Scientist: The target is CutA, a divalent-cation tolerance protein from Planctomycetota, and the binder is a nanobody, numbered sequentially along its chain.

Target sequence: MSDSPHVDTESEVVLVLSTFSDLATAETCAKHLVEHSNAACVQIDGPIRSVYQWKGDIQTDEEFRLLVKTSPESLDECVTALKQHHPYELPEIVVLHAHASAAYASWVTEQTSGRK

Starting nanobody: EVQLQASGGGLVQAGGSLRLSCAASGRTSRLNAMAWFRQAPGKEREFVTAISKKGDFSSYTDSVKGRFTISRDNAKNTVYLEMNSLKPEDTAVYYCATTEHPRFGFGRNEGIYDYWGQGTQVTVSS

Predicted complex (target, then binder):
């Protein structure tokens, strides 16, 4: 049994949010990020509704959200790969730094360390 | 400002192939993704496929995966749809469309597409 989890200020993970127009391209990108150790895990959620204005009209689109879990050390490479594997010319890429339980943060760091 | 001309439709027997073209002219520098939609008689227009600005990503509706291939030639501002193993259910008017939207220009929502071609009829006989 593991000890009770706790969060402290030195146990960081980085979350990267992005959205895709269809599940197939989202899945291809997610698999690439994990296979190349850019991310420890990528969650795909959806369909979601995206509401925005375009040329004076309110649009509603269906999208799929990626929630990417990576380490501070791998963030730059992760974002580069995400852009390269994204169909949009100007994709959403939003970065959140977070504290996490120590065991989880260690796992994320290990999965994205590039050790091979 | 931007005109789209779709061509290449026709009558073909089931199992046959056709190649559609869509040429863009006018102020094309802001154009991003290009897509094909189709409308069968008495039905709503539906998404078929889209291709990213650089041509490196494609999306397909499930019913055409493995049979249709979208491509583009940016030097000619033209997108192509190779249609193989055609079925009577593919009978429709095929419309090409494009958008200036930088974020949602790869979407299935008709509302983001700023410019539409006149369409080309594809008829697949059994």
């Amino acid at each position: 049994m593991s000890d009770s989890p706790h969060v402290d200020t030195e146990s960081e993970v980085v979350l990267v949010l992005s959205t895709f127009s269809d599940l197939a391209t989202a899945e291809t990108c997610a698999k690439h990020l994990v296979e190349h150790s850019n991310a420890a895990c990528v969650q795909i959620d959806g369909p979601i509704r995206s509401v925005y204005q375009w040329k004076g009209d309110i649009q509603t689109d269906e999208e799929f959200r990626l929630l990417v879990k990576t380490s501070p050390e791998s963030l730059d490479e992760c974002v580069t790969a995400l852009k390269q594997h994204h169909p949009y010319e100007l994709p959403e890429i939003v970065v959140l730094h977070a504290h996490a339980s120590a065991a989880y943060a260690s796992w994320v760091t290990e999965q994205t360390s590039g050790r091979k | 400002e931007v005109q789209l001309q779709a061509s290449g439709g026709g009558l073909v027997q089931a199992g046959g192939s056709l190649r559609l073209s869509c040429a863009a002219s006018g102020r094309t520098s802001r154009l991003n993704a290009m897509a094909w939609f189709r409308q069968a008689p008495g039905k709503e227009r539906e998404f078929v496929t889209a291709i990213s600005k650089k041509g490196d990503f494609s999306s397909y509706t499930d019913s055409v995966k493995g049979r249709f291939t979208i491509s583009r030639d940016n030097a000619k501002n033209t997108v192509y749809l190779e249609m193989n193993s055609l079925k009577p259910e593919d009978t429709a008017v095929y419309y090409c469309a494009t958008t200036e939207h930088p974020r949602f220009g790869f979407g299935r929502n008709e509302g983001i597409y700023d410019y539409w071609g006149q369409g080309t009829q594809v008829t697949v006989s059994s």

What is the site like?

Colleague: It combines target strands carrying Tyr52, Trp54, Asp61 and Glu63 with loops around Ser21, Lys55 and His86 to Leu90. All structures and effects here are computed predictions, with nothing measured in a lab.

Scientist: The first step is His101Asn/Phe106Leu, in the binder's CDR3. His101 rests against the target's Tyr52 and Trp54, while Phe106 meets Pro87 and Tyr88 and hydrogen-bonds to Ser21 through its backbone. What happens?

Colleague: The predicted effect is positive, so this becomes the parent sequence. Asn101 keeps only Trp54, and Leu106 trades Tyr88 for Thr25. The contacts don't explain the gain.

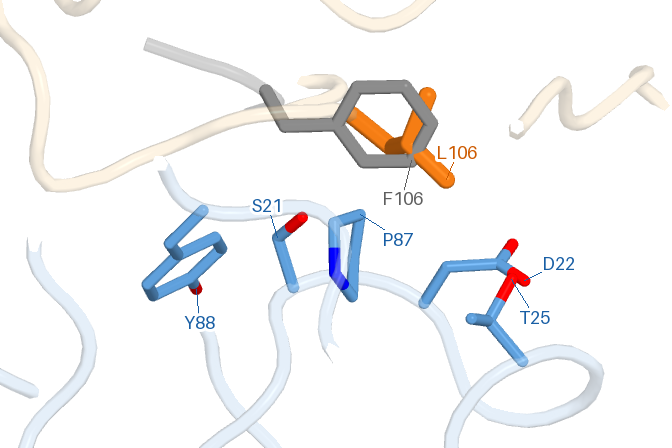
Phe106Leu near target Ser21, Thr25, Pro87 and Tyr88, with the old side chain gray, the new orange and the target blue. Throughout, dashed lines are the polar contacts of just the one model drawn; the text counts only contacts that most of the models share.

Scientist: What about Pro102Lys/Phe104Tyr? Pro102 pairs backbone to backbone with target Glu89 and Leu90, and Phe104 lies against Tyr52, Glu63 and Tyr88.

Colleague: Both carry forward, as the predicted effect is positive. Tyr104 has the same partners. Lys102 keeps the pairing and adds side-chain contact with Glu89, which also gains a hydrogen bond from binder Asn32 and a salt bridge from binder Lys53. Surrounding that acid with donors and positive charge plausibly helps.

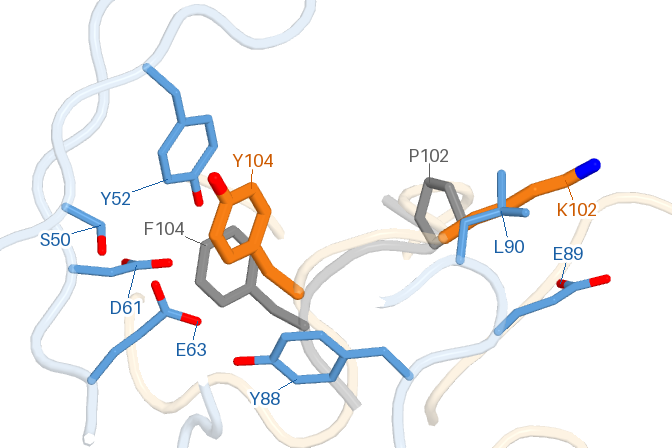
Pro102Lys/Phe104Tyr with target Tyr52, Glu63, Tyr88, Glu89 and Leu90.

Scientist: And Phe57Leu/Gly111Phe? Phe57, in CDR2, covers target His85, His86 and Pro87; Gly111 only grazes Trp54 and Gln59.

Colleague: The predicted effect is negative, so the parent sequence stays. Leu57 keeps those neighbors and Phe111 adds little, but Glu89 loses both new polar links, which may account for the drop.

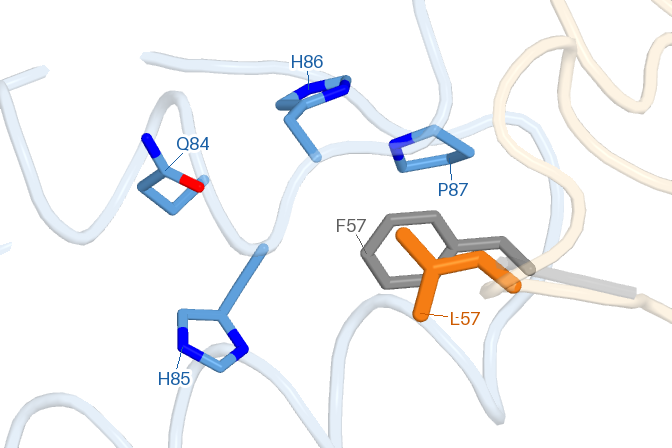
Phe57Leu beside target His85, His86 and Pro87.

Scientist: Take Asn32His/Asn101Trp. Asn32, in CDR1, hydrogen-bonds to target Glu89, and Asn101 touches Trp54.

Colleague: This pair has a strongly negative predicted effect and is dropped. Both new residues keep their partners, but binder Lys53 loses its salt bridge and Lys102 its side-chain contact with Glu89. The added bulk may disturb that cluster.

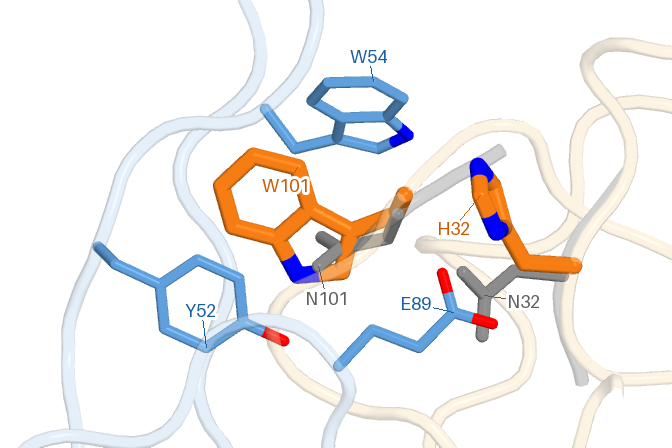
Asn32His/Asn101Trp near target Tyr52, Trp54 and Glu89.

Scientist: How does Glu100Asp/Ile112Trp fare? Glu100 touches target Trp54 and forms a salt bridge with Lys55. Ile112 contacts Tyr52, and its backbone bonds to Trp54.

Colleague: The predicted effect is negative and large, so neither stays. The shorter Asp100 keeps the bridge but misses Trp54. Trp112 moves to Ser21, Asp61 and Tyr88, and binder Asp114 also loses packing against Trp54. Uncovering that ring is a likely cost.

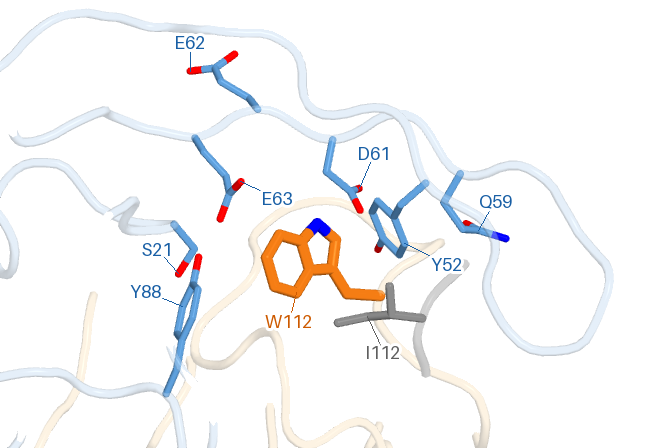
Ile112Trp among target Ser21, Tyr52, Asp61 and Tyr88.

Scientist: Suppose two residues revert, with Asn101His/Tyr104Phe. Asn101 sits against target Trp54, and Tyr104 against Tyr52, Glu63 and Tyr88.

Colleague: The predicted effect is neutral, leaving the parent sequence in place. His101 still meets Trp54, and Phe104 swaps Tyr88 for Ser50 and Asp61. Binder Arg103 gains a salt bridge to Glu63 as binder Arg108 loses one to Asp22, perhaps an even trade.

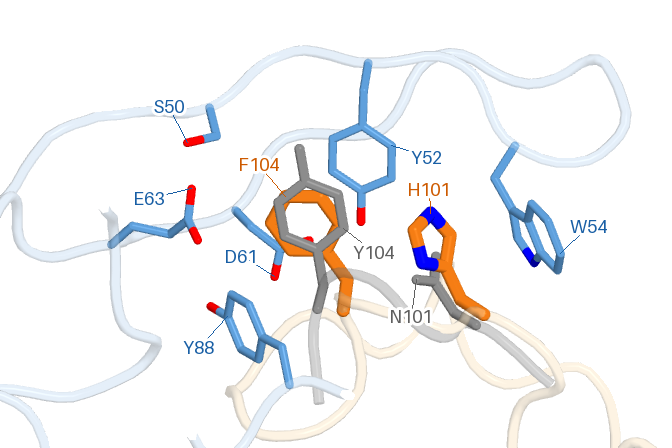
Asn101His/Tyr104Phe with target Ser50, Tyr52, Trp54 and Glu63.

Scientist: Next is Gly111Ala/Ile112Leu. Gly111 skims target Trp54 and Gln59, while Ile112 has its Tyr52 contact and backbone bond to Trp54.

Colleague: We discard it, since the predicted effect is negative. Ala111 hardly reaches the target, Leu112 loses both interactions, and binder Asn109 lets go of Gln59. Either isoleucine's branching or glycine's flexibility may be needed to seat this stretch.

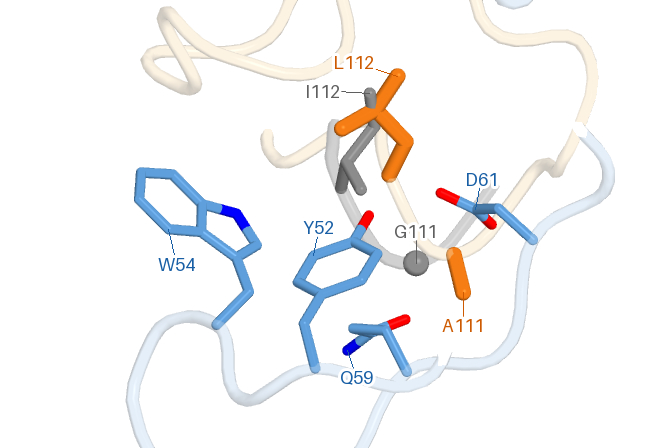
Gly111Ala/Ile112Leu near target Tyr52, Trp54 and Gln59.

Scientist: What of Tyr104Arg/Gly107Ser? Tyr104 contacts target Tyr52, Glu63 and Tyr88, and Gly107 brushes Ser21.

Colleague: Here the predicted effect is positive, giving a new parent sequence. Arg104 still lies against Tyr52 and forms salt bridges with Asp61 and Glu63, while Ser107 hydrogen-bonds to Asp61. A cation and a hydroxyl probably suit these acids, though their shares can't be separated.

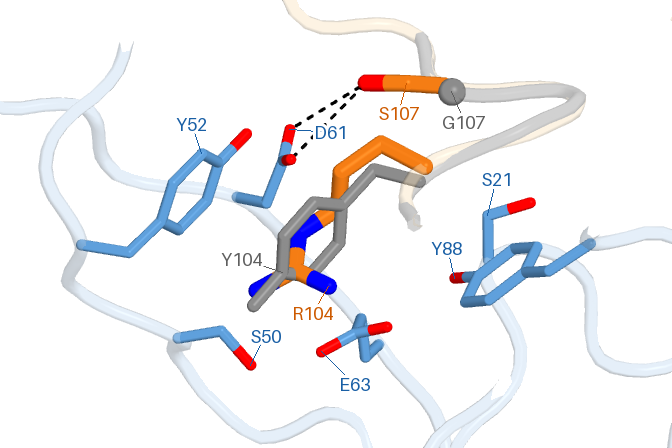
Tyr104Arg/Gly107Ser with target Tyr52, Asp61 and Glu63.

Scientist: Consider Phe57Val/Ser107Tyr. Phe57 spans target His85 to Pro87, and Ser107 has that bond to Asp61.

Colleague: The predicted effect is sharply negative, and the pair is rejected. Val57 loses that patch, seemingly too short to cover it. Tyr107 leans on Asp61 and Tyr88 without the hydrogen bond, and may crowd binder Arg104, whose bridge to Asp61 breaks.

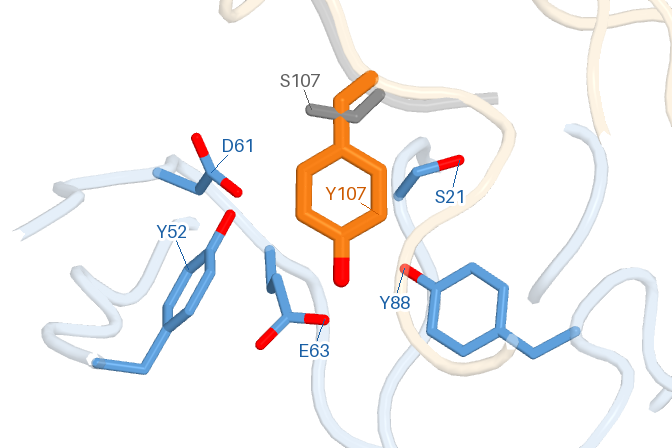
Ser107Tyr near target Asp61, Glu63 and Tyr88.

Scientist: And Lys102Gly/Leu106Val? Lys102 meets target Glu89 and Leu90 with both backbone and side chain. Leu106 touches Pro87, with a backbone bond to Ser21.

Colleague: A large negative effect is predicted, so the parent sequence holds. Both positions keep their backbone bonds but lose their packing. That suggests side-chain coverage matters too, and glycine may also loosen the loop.

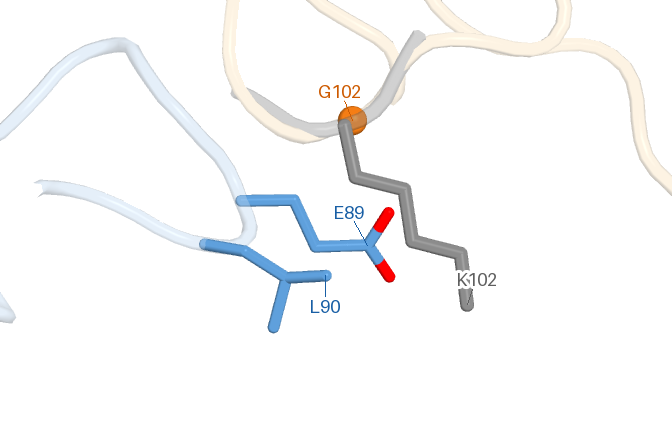
Lys102Gly beside target Glu89 and Leu90.

Scientist: Then comes Ser52Asp/Gly105Ala. The binder's Ser52, in CDR2, scarcely reaches target Pro87, and Gly105 bonds through its backbone to Ser21.

Colleague: The predicted effect is positive, and both join the parent sequence. Asp52 now rests on Pro87. Ala105 keeps the bond and sets its methyl against Pro87 and Tyr88, while binder Arg104 also reaches Tyr88. Small additions seem to fill space around these rings.

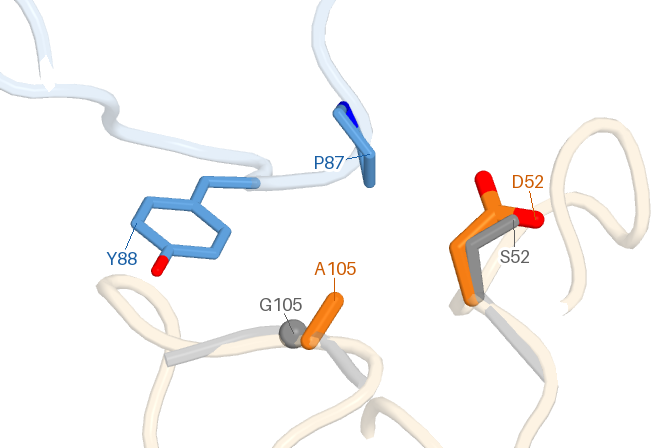
Ser52Asp/Gly105Ala with target Pro87 and Tyr88.

Scientist: What does Phe57Val/Arg104Phe do? Phe57 now covers target Thr25 as well as His85 to Pro87. Arg104 bridges Asp61 and Glu63, hydrogen-bonds to Tyr52 and touches Tyr88.

Colleague: Its predicted effect is strongly negative, and it is set aside. Val57 again leaves its patch, and Phe104 meets the acids with no charge to offer. Phenylalanine served at 104 in earlier parent sequences, so valine may bear much of the cost, though it never appears alone.

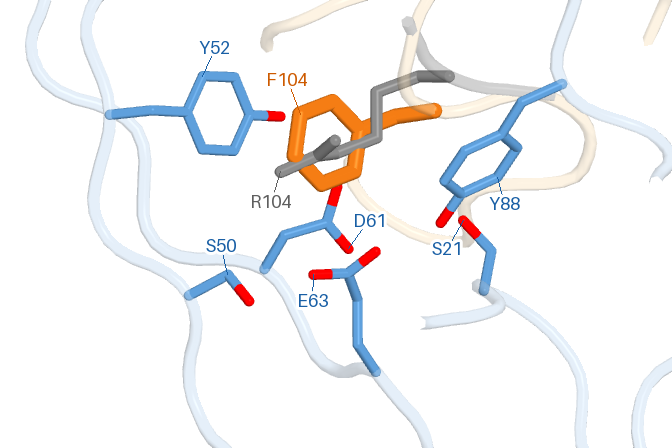
Arg104Phe among target Tyr52, Asp61, Glu63 and Tyr88.

Scientist: How about Ser59Thr/Asp114Asn? Binder Ser59 hydrogen-bonds to target Asp22. Asp114 bonds to Trp54 and forms a salt bridge with Lys55.

Colleague: Essentially no effect is predicted, so the parent sequence remains. Thr59 keeps the bond with its own hydroxyl, but Asn114 loses both links. The contacts don't explain the tolerance, though binder Glu100 may suffice as a partner for Lys55.

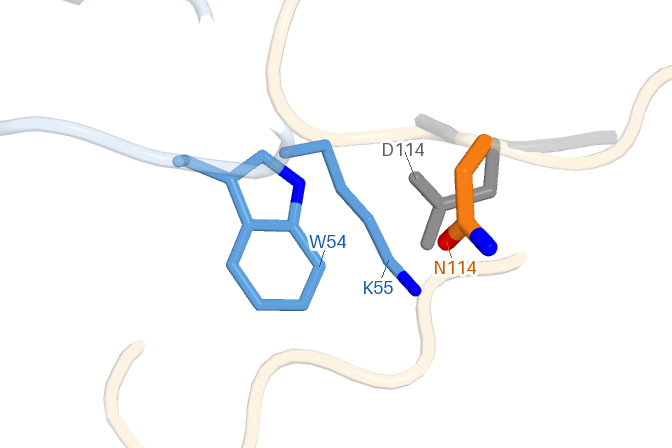
Asp114Asn beside target Trp54 and Lys55.

Scientist: Now take Lys102Glu/Arg104Leu. Lys102 lies along target Glu89 and Leu90, and Arg104 joins Asp61, Glu63, Tyr52 and Tyr88.

Colleague: The predicted effect is negative; neither is kept. Glu102 retains the backbone pairing, but its side chain leaves Glu89, as expected of like charges, and Glu89 loses its polar links to binder Asn32 and Lys53. Leu104 touches the tyrosines but cannot form salt bridges. Both losses probably contribute.

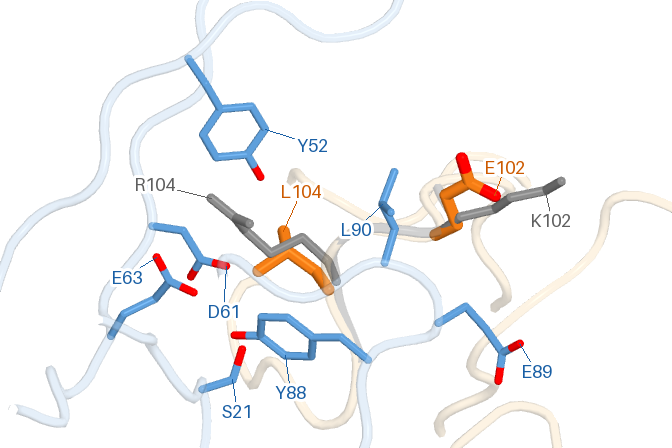
Lys102Glu/Arg104Leu with target Asp61, Glu63, Tyr88 and Glu89.

Scientist: And Asn109Tyr/Gly111Pro? Asn109 hydrogen-bonds to target Gln59 and touches Asp61, while Gly111 sits just off Trp54 and Gln59.

Colleague: The predicted effect comes out neutral, and the parent sequence stands. Pro111 stays peripheral. Tyr109 spreads across Gln59 to Asp61 and adds a bond to the Thr60 backbone, but binder Arg104 and Ser107 lose hydrogen bonds to Tyr52 and Asp61, possibly cancelling the gain.

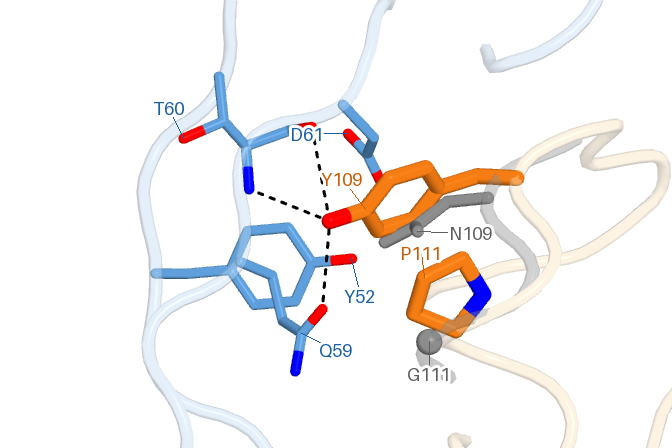
Asn109Tyr/Gly111Pro along target Gln59, Thr60 and Asp61.

Scientist: Which design comes out best overall?

Colleague: The one with Ser52Asp/His101Asn/Pro102Lys/Phe104Arg/Gly105Ala/Phe106Leu/Gly107Ser. Its predicted interface is confident and far better than the starting one.

Final sequence: EVQLQASGGGLVQAGGSLRLSCAASGRTSRLNAMAWFRQAPGKEREFVTAIDKKGDFSSYTDSVKGRFTISRDNAKNTVYLEMNSLKPEDTAVYYCATTENKRRALSRNEGIYDYWGQGTQVTVSS

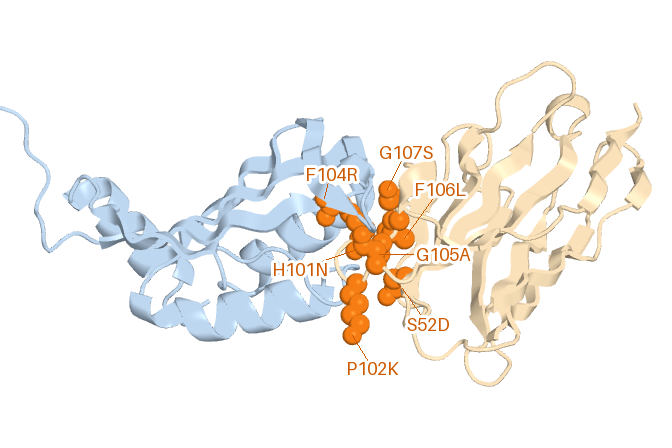
The whole final complex, target pale blue and binder pale orange, with side chains that differ from the start as orange spheres.

Scientist: So what does this target want from a binder?

Colleague: With the caution that mutations came in pairs, the predictions favor positive charge and hydrogen-bond donors facing its acids. That means binder Arg104 and Ser107 at target Asp61 and Glu63, and binder Asn32, Lys53 and Lys102 around target Glu89, with 102 also pairing through its backbone.

They also favor close coverage of the target's rings. Binder Phe57 covers His85 to Pro87, helped at Pro87 by Asp52, a small Ala105 and Leu106. Binder Glu100 and Ile112 hold target Trp54, with Glu100 also pairing with Lys55. Binder positions 59, 109 and 114 appear more forgiving.

The predictions disfavor shrinking 57, trimming 102 and 106 together, pairs that put large aromatics at 101, 107 or 112, and removing positive charge opposite the target's acids.